The target is a Mutator family transposase from Bacteria, possibly a single domain of it: MMLISKVTDSVLEQVIEWQSRLLDEVYPIVYLDCIVIKVRQDKQVINKAVYLALGVNMEGQKELLGMWLSETEGAKFWLNVLTELQNRGVKDILIACVDGLKGFPDAINTVFPETQIQLCIVHMVRNSVKYVPWKDYRAVTADLKKIYQSATEDEALLALEQFSARWDSKYPQISRSWTTHWDNLNTLFSYPEDIRRAIYTTNAIESLNSVIRKAIKKRKLFPTDESARKVIYLAIRDASKKWTMPIRNWRQALNRFMIMFEDRLSEYM

The starting binder is a minibinder of 83 residues: MSEAEILREQVDILQEILERMAKEYAKRTGIEMYVSLSGYSTPEQYARIFASDDPEAREFWRLALLKAILKSKARRAEEEEAQ

Structure prediction before any mutation:
Amino acid sequence: MMLISKVTDSVLEQVIEWQSRLLDEVYPIVYLDCIVIKVRQDKQVINKAVYLALGVNMEGQKELLGMWLSETEGAKFWLNVLTELQNRGVKDILIACVDGLKGFPDAINTVFPETQIQLCIVHMVRNSVKYVPWKDYRAVTADLKKIYQSATEDEALLALEQFSARWDSKYPQISRSWTTHWDNLNTLFSYPEDIRRAIYTTNAIESLNSVIRKAIKKRKLFPTDESARKVIYLAIRDASKKWTMPIRNWRQALNRFMIMFEDRLSEYM
Amino acid sequence: MSEAEILREQVDILQEILERMAKEYAKRTGIEMYVSLSGYSTPEQYARIFASDDPEAREFWRLALLKAILKSKARRAEEEEAQ
Repeated sequence: MMLISKVTDSVLEQVIEWQSRLLDEVYPIVYLDCIVIKVRQDKQVINKAVYLALGVNMEGQKELLGMWLSETEGAKFWLNVLTELQNRGVKDILIACVDGLKGFPDAINTVFPETQIQLCIVHMVRNSVKYVPWKDYRAVTADLKKIYQSATEDEALLALEQFSARWDSKYPQISRSWTTHWDNLNTLFSYPEDIRRAIYTTNAIESLNSVIRKAIKKRKLFPTDESARKVIYLAIRDASKKWTMPIRNWRQALNRFMIMFEDRLSEYM
Repeated sequence: MSEAEILREQVDILQEILERMAKEYAKRTGIEMYVSLSGYSTPEQYARIFASDDPEAREFWRLALLKAILKSKARRAEEEEAQ
């Protein structure tokens, strides 16, 4: 009884130390995402968002920077997350990849004024095809690929216009969603191809989310916030043991980062 | 007027038109179209905004796409004129 309690407390201490650790001063790419869990609070079952920040450092290595539980969404919460990263030593984030935009652009640029905000293309595509029947799935995804793999923004907008002409009679919500979010999607076209590939290939955040979702699935309900933190932390630690190599083609991407962001990177080399 | 200035003026005109259309649509239907342009708050809002068959909603989104296209061309023209 007591020994089991002491072992559990030791994991919580590890979580606190990990969550408060000093970080690198610059991250070329940070992915910000969340997962919803169920937690018992005051004898009620409530939904909480688990926010995750995954960094790709200057060596191209993946690193989970932190996790945060919150009932609330929006700019205030994101400001808290980003301020914590800043307090832990982060001075610049070049590109922030996000799954949603609720208050996000203003919050990010308040803390990191020069950070470029990129909607996660993979999540945009998955959300777009969520209700597309199997018979159209391949054609729709192929036409979406023409948009985000375009060489220029003008070519991408032409592809979006062609997508709209072909698919709006069946799935008008897709082109409308991409149009509405265009100002946060079009940043993709300001990057060289090597950087774009680092941003939008199926990436570490989706792999990490799969590991976390698997650990969460075994526990339909968490008795406390701290129990959720412990379970998720252990799953992350186990998954991250395999993160010993840079992401694919990182040297090519880094060369492009060094050219494009020279004034922001030169002092951290 | 330069090409960049003409395109930017067209973008501004489209923005004004879209804002007026959104206000009239909200008055008629109770749906706030443009309030969620940078994101959406609920599944109901998403469905009412993005999946509507309403001819006025279809025209709004056609003009929104046209604005995105012209905005991109204006940005390019501004870059070329700055060189």

The site lies mostly on target helices. One part is acidic and nonpolar, with Glu153, Asp154, Leu157, Leu160 and Glu161. The other runs from Pro172 and Gln173 through Arg176, Ser177, Thr179 and Thr180 to His181, Trp182 and Asp183. The loop residues Leu101, Lys102 and Gly103 lie at its edge. The starting binder meets this surface chiefly with helices 3 and 4. Phe50, on helix 3, packs against the target's Gln173, Arg176, Ser177 and Thr180, and its backbone hydrogen-bonds to Arg176, as does that of Ser52 in the following loop. On helix 4, Trp61 packs against Arg176 and Thr180, Leu65 against Leu160, Glu161 and Thr179, and Ile69 against Leu157. Further along, Lys71 pairs with Asp183, Arg75 with Glu153 and Arg76 with Asp154, while Ser72 hydrogen-bonds to Glu153 and Asp154. The structures are computed, and so is the direction of every change in binding; no measurement has confirmed either.

The first mutant carries Leu37His/Lys73Tyr. Leu37, on binder helix 2, has only a slight contact with the target's His181, and Lys73, on helix 4, only a slight one with Asp154. The mutant is probably inferior by the score, so the starting design remains the running best. The binder shifts, His37 packs against the target's Asp99, Met124 and Asn127, and Tyr73 finds no lasting partner. Removing a positive charge beside Asp154 may contribute, though the two replacements cannot be separated.

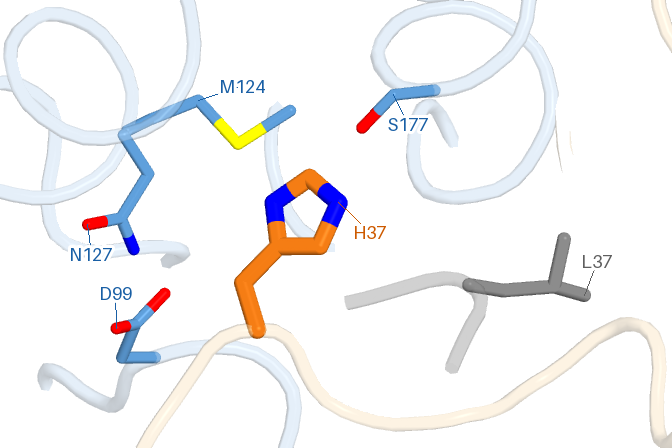
Leu37His, with the old side chain in gray, the new one in orange and the target's Asp99, Met124, Asn127 and Ser177 in blue. These views use one predicted model apiece and draw its polar contacts as dashes; only those that persist from model to model count as bonds in the text.

The next mutant combines Ser38Asp/Gly39Asn/Arg58Tyr. Ser38, at the end of helix 2, and Gly39, in the loop after it, have no stable contact with the target, and Arg58 on helix 4 only grazes the target's Arg176. By the score this mutant is far inferior to the running best, which stays unchanged. The model does not place it reliably, so no new contacts can be read, and the weak contacts of the old residues do not explain so large a drop.

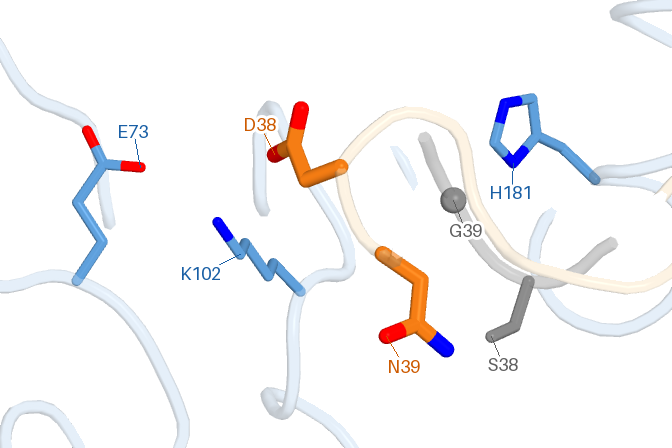
Ser38Asp and Gly39Asn, shown with the target's Glu73, Lys102 and His181.

Met33Leu/Phe50Val follows. Met33, on helix 2, has no stable target contact, whereas Phe50 packs against the target's Gln173, Arg176, Ser177 and Thr180 and hydrogen-bonds to Arg176 through its backbone. The result is again far inferior by the score, and neither replacement is kept. The predicted placement is too uncertain to show what Val50 touches. Valine offers much less nonpolar surface than phenylalanine, which is a likely part of the reason, although Met33Leu is present too.

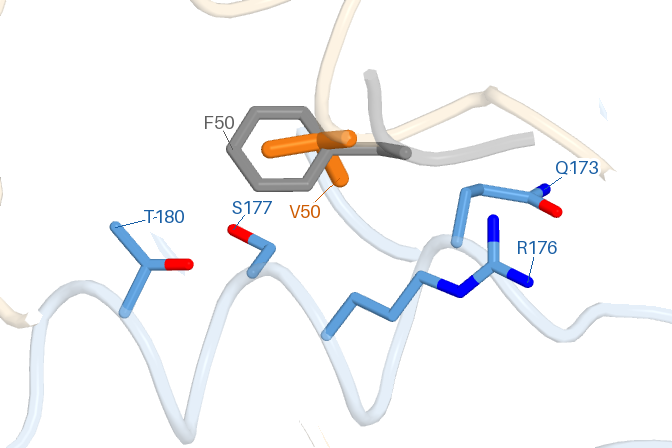
Phe50Val, shown with the target's Gln173, Arg176, Ser177 and Thr180.

In the mutant Gly39Val/Ser72Thr, Gly39 again starts without a stable contact, while Ser72, on helix 4, packs on the target's Glu153 and hydrogen-bonds to Glu153 and Asp154. The running best survives this comparison as well, since the mutant is far inferior by the score. Its pose is not predicted with confidence. Threonine keeps the hydroxyl group of serine, so a simple loss of polarity does not account for the result, and the cause stays open.

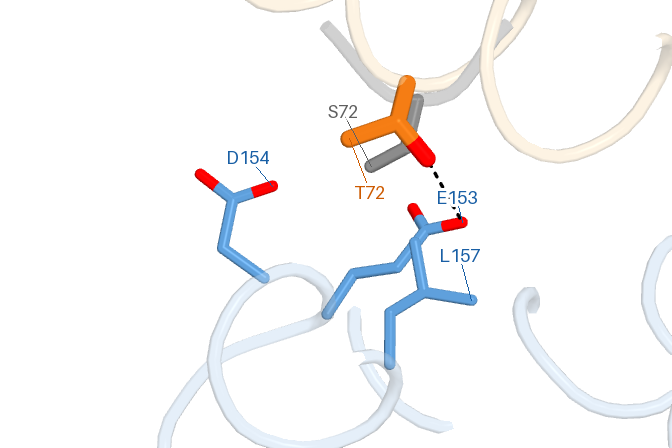
Ser72Thr, shown with the target's Glu153, Asp154 and Leu157.

Val35Thr/Ser36Val changes two neighbors on helix 2, neither of which has a stable contact with the target in the running best. This mutant is superior by the score and becomes the new running best, carrying both replacements forward. Thr35 now hydrogen-bonds to the target's His181 through its backbone, and Val36 packs against Gly100 and His181. The binder shifts: Tyr34 packs on Thr180, and the backbones of Leu37 and Gly39 hydrogen-bond to Asn127 and Lys130. Trp61 exchanges its packing on Thr180 for a hydrogen bond, and Ile69 leaves Leu157. A nonpolar side chain at position 36 probably suits this contact better than serine, but the share of each replacement is unknown.

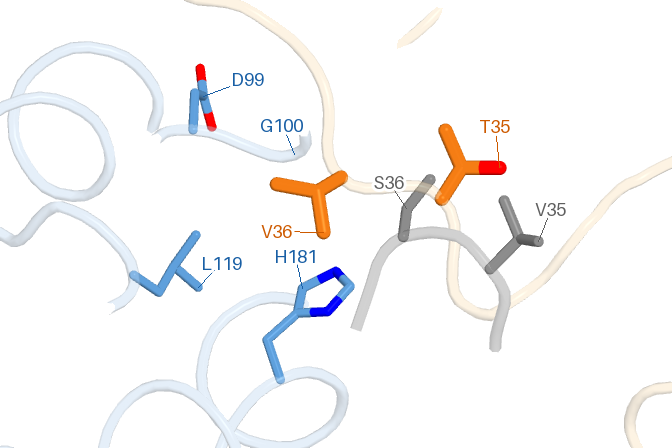
Val35Thr and Ser36Val, shown with the target's Asp99, Gly100, Leu119 and His181.

From this new running best comes Val36Asn/Phe50Leu. Val36 packs on the target's Gly100 and His181, and Phe50 holds its packing on Gln173, Arg176, Ser177 and Thr180 along with its backbone hydrogen bond to Arg176. The mutant scores as far inferior and is set aside. Asn36 has only a faint contact with Thr180, and the backbone hydrogen bonds of Thr35 and Leu37 disappear. Leu50 keeps everything except the packing on Thr180. The polar Asn36 is probably a poor substitute for valine, though the pair does not isolate it.

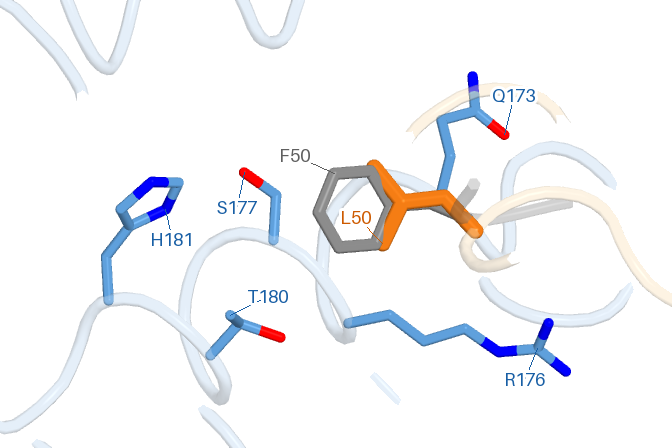
Phe50Leu, shown with the target's Gln173, Arg176, Ser177, Thr180 and His181.

The mutant Leu37Ala/Trp61Phe/Ser72Ala trims three side chains. Leu37 hydrogen-bonds to the target's Asn127 through its backbone; Trp61 packs on Arg176 and hydrogen-bonds to Thr180; Ser72 packs on Glu153 and hydrogen-bonds to Asp154. Far inferior by the score, the mutant leaves the running best in place. Ala37 has only a slight contact with Thr180, Phe61 keeps Arg176 but not the hydrogen bond, and Ala72 still packs on Glu153 but loses its bond to Asp154. Val36 also comes away from Gly100 and His181. Lost polar contacts are a plausible cause, shared among three replacements.

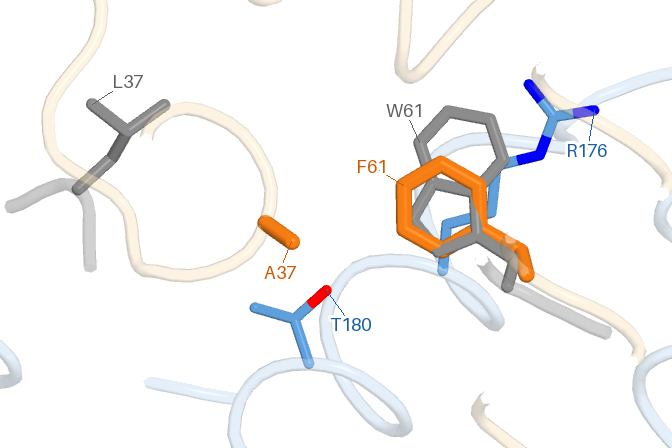
Trp61Phe and Leu37Ala, shown with the target's Arg176 and Thr180.

Val36Ala/Phe50Tyr/Lys67Glu comes next. Val36 and Phe50 have the contacts already described, and Lys67, on helix 4, forms a salt bridge with the target's Asp183. The mutant is inferior by the score, plainly though not drastically, and is not adopted. Tyr50 reproduces every contact of Phe50, whereas Ala36 and Glu67 hold no stable ones. The clearest likely fault is the reversed charge at position 67, which puts a negative side chain where a positive one paired with an aspartate, but the smaller Ala36 may also matter.

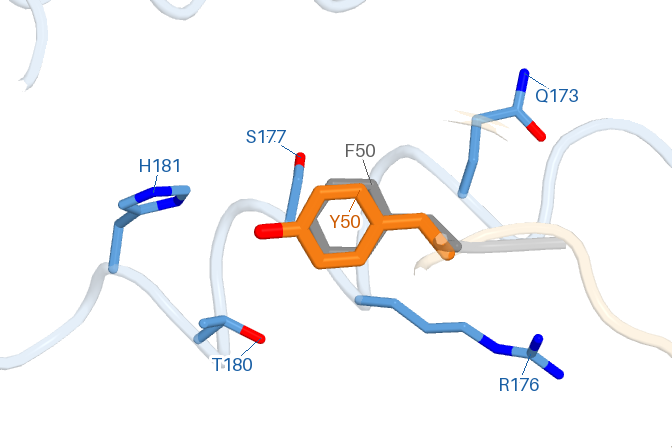
Phe50Tyr, shown with the target's Gln173, Arg176, Ser177, Thr180 and His181.

Gly39Lys/Tyr40Val/Ala64His alters the loop after helix 2 and one position on helix 4. The backbone of Gly39 hydrogen-bonds to the target's Lys130, Tyr40 packs on Cys34, and Ala64 only brushes Thr179. Measured against the running best, the mutant is far inferior by the score, and none of its replacements is retained. The new pose is unreliable and reveals no contacts. Losing the aromatic ring of Tyr40 may be part of the reason, but the three replacements are not separable.

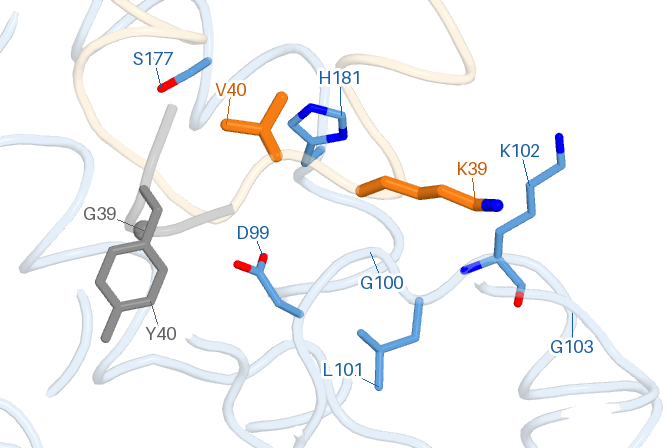
Tyr40Val and Gly39Lys, shown with the target's Asp99, Gly100, Leu101, Lys102, Gly103, Ser177 and His181.

In Leu37Ala/Phe50Leu, two replacements seen earlier in other company are paired. Leu37 contributes its backbone hydrogen bond to the target's Asn127, and Phe50 its packing and backbone bond around Arg176. The mutant proves far inferior by the score, so the running best still stands. Here Leu50 makes only slight contact with Pro172, and Ala37 is equally loose against Thr180 and His181. Contacts of Tyr34, Thr35 and Val36 are lost as well. With so little side chain left at position 37, the binder may be poorly held in place, which would be consistent with its shift.

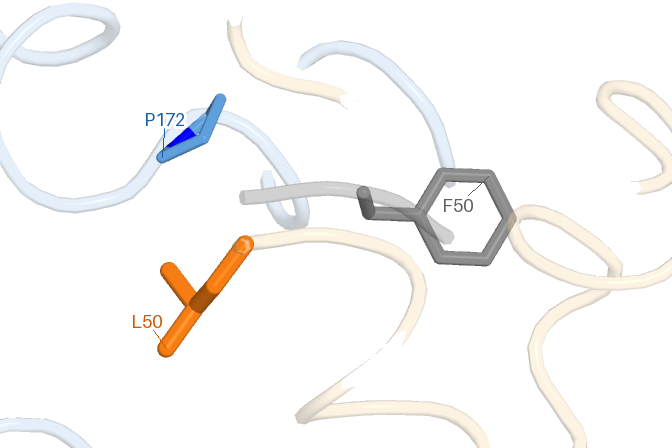
Phe50Leu, shown with the target's Pro172.

The mutant Phe50Leu/Trp61Phe/Ala68Val repeats two replacements and adds one. Phe50 and Trp61 have the contacts given above, and Ala68, on helix 4, packs on the target's Trp182. By the score this mutant is superior, and it replaces the running best, with all three replacements carried forward. Leu50 keeps Gln173, Arg176, Ser177 and its backbone hydrogen bond; Phe61 keeps Arg176; Val68 touches Leu157 as well as Trp182. After a shift, Leu37 packs on Thr180, Tyr46 hydrogen-bonds to His181 and Leu65 packs on Leu160, while Tyr34, Thr35 and Val36 give up contacts. The extra nonpolar surface of Val68 is a likely benefit, though no mutant tests it alone.

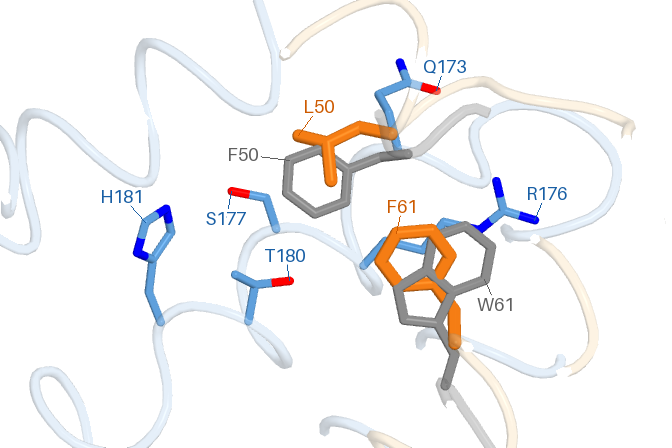
Phe50Leu and Trp61Phe, shown with the target's Gln173, Arg176, Ser177, Thr180 and His181.

Leu50Trp/Ser52Glu starts from that design. Leu50 packs on the target's Gln173, Arg176 and Ser177, and the backbones of Leu50 and Ser52 both hydrogen-bond to Arg176. The mutant is far inferior by the score, and the running best does not change. Trp50 packs on Pro172 alone, Glu52 has no stable contact, and Tyr46 exchanges its hydrogen bond to His181 for packing on Gln173. Tryptophan is probably too large for the place leucine fills, although Ser52Glu may share the blame.

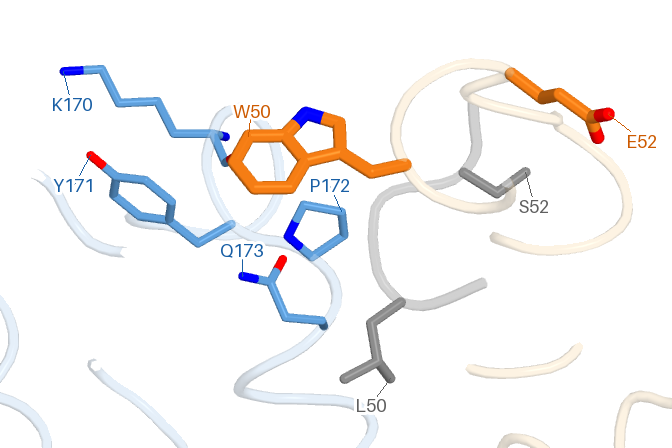
Leu50Trp and Ser52Glu, shown with the target's Lys170, Tyr171, Pro172 and Gln173.

Leu37Ala/Ile49Ala shortens two nonpolar side chains. Leu37 packs on the target's Thr180, and Ile49, on helix 3, has a marginal contact with Arg176. Once more the score puts the mutant far below the running best, as an inferior design, and both replacements are dropped. Ala37 now packs on Arg176, Ala49 has no stable contact, Tyr46 loses its hydrogen bond to His181, and Leu50 loses Gln173 and its backbone bond to Arg176. The reduced nonpolar surface probably weakens the predicted fit.

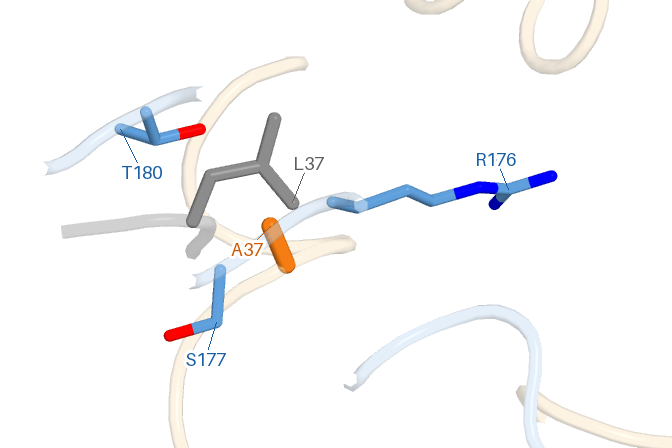
Leu37Ala, shown with the target's Arg176, Ser177 and Thr180.

Tyr46Met/Asp53Asn pairs a contact residue with one that has none: Tyr46, on helix 3, hydrogen-bonds to the target's His181, while Asp53, in the loop after it, has no stable contact. The mutant is far inferior by the score and does not displace the running best. No trustworthy pose emerges. Methionine lacks the hydroxyl group of tyrosine, so loss of the bond to His181 is a reasonable inference, with Asp53Asn still a possible contributor.

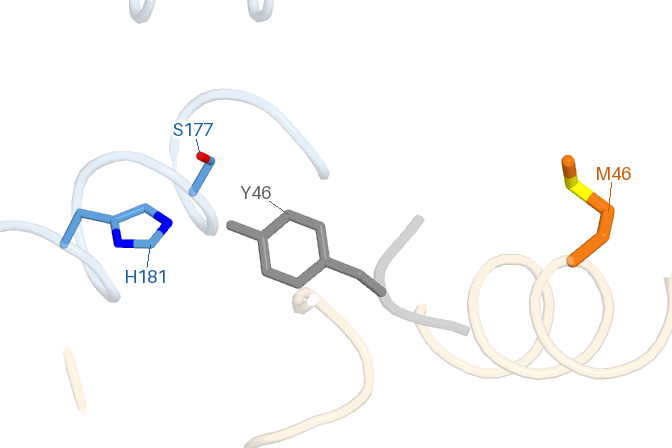
Tyr46Met, shown with the target's Ser177 and His181.

The overall best is therefore the mutant that introduced Phe50Leu/Trp61Phe/Ala68Val on top of Val35Thr/Ser36Val. It is far superior to the starting design by the score, and its interface is predicted with confidence. Its sequence is: MSEAEILREQVDILQEILERMAKEYAKRTGIEMYTVLSGYSTPEQYARILASDDPEAREFFRLALLKVILKSKARRAEEEEAQ

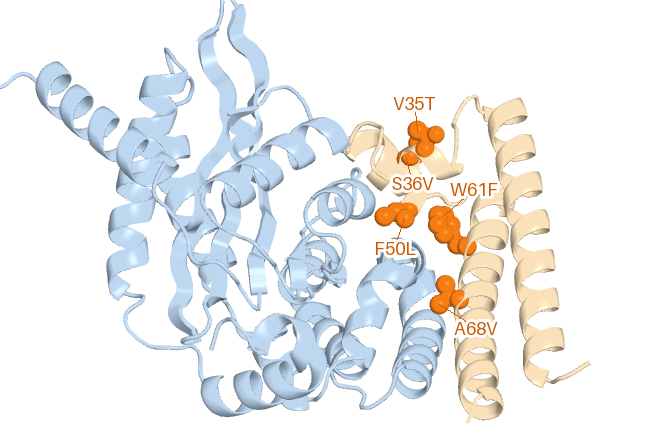
The whole final complex, with the target in pale blue, the binder in pale orange and the side chains that differ from the start as orange spheres.

For this target, the predictions favor a binder whose helices 3 and 4 carry most of the interface. Position 50 needs a nonpolar side chain of moderate size against the target's Gln173, Arg176 and Ser177. Leucine serves in the best design, but it also appears in two far inferior mutants, so its value depends on its surroundings; valine and tryptophan appear only in far inferior ones. Position 61 keeps an aromatic ring on Arg176, and phenylalanine suffices in the best design. Leu65, Val68 and Ile69 supply nonpolar surface toward Leu157, Leu160 and Trp182.

Around this core, the acidic residues call for positive partners: Lys71 for Asp183, Arg75 for Glu153 and Arg76 for Asp154. A negative charge at position 67 is best avoided, on the evidence of one combined mutant. Ser72 is worth keeping, since both alanine and threonine there accompany large losses, as is Tyr46 for its hydrogen bond to His181.

On helix 2, the predictions favor leucine at position 37, because every mutant with alanine there is far inferior and the one with histidine probably so. They also favor valine at position 36 over asparagine or alanine, although its direct contacts are gone from the final model. Gly39 is better left alone: asparagine, valine and lysine all coincide with far inferior results. Since all these replacements were made in combination, each lesson is a well-founded suspicion, not an isolated effect.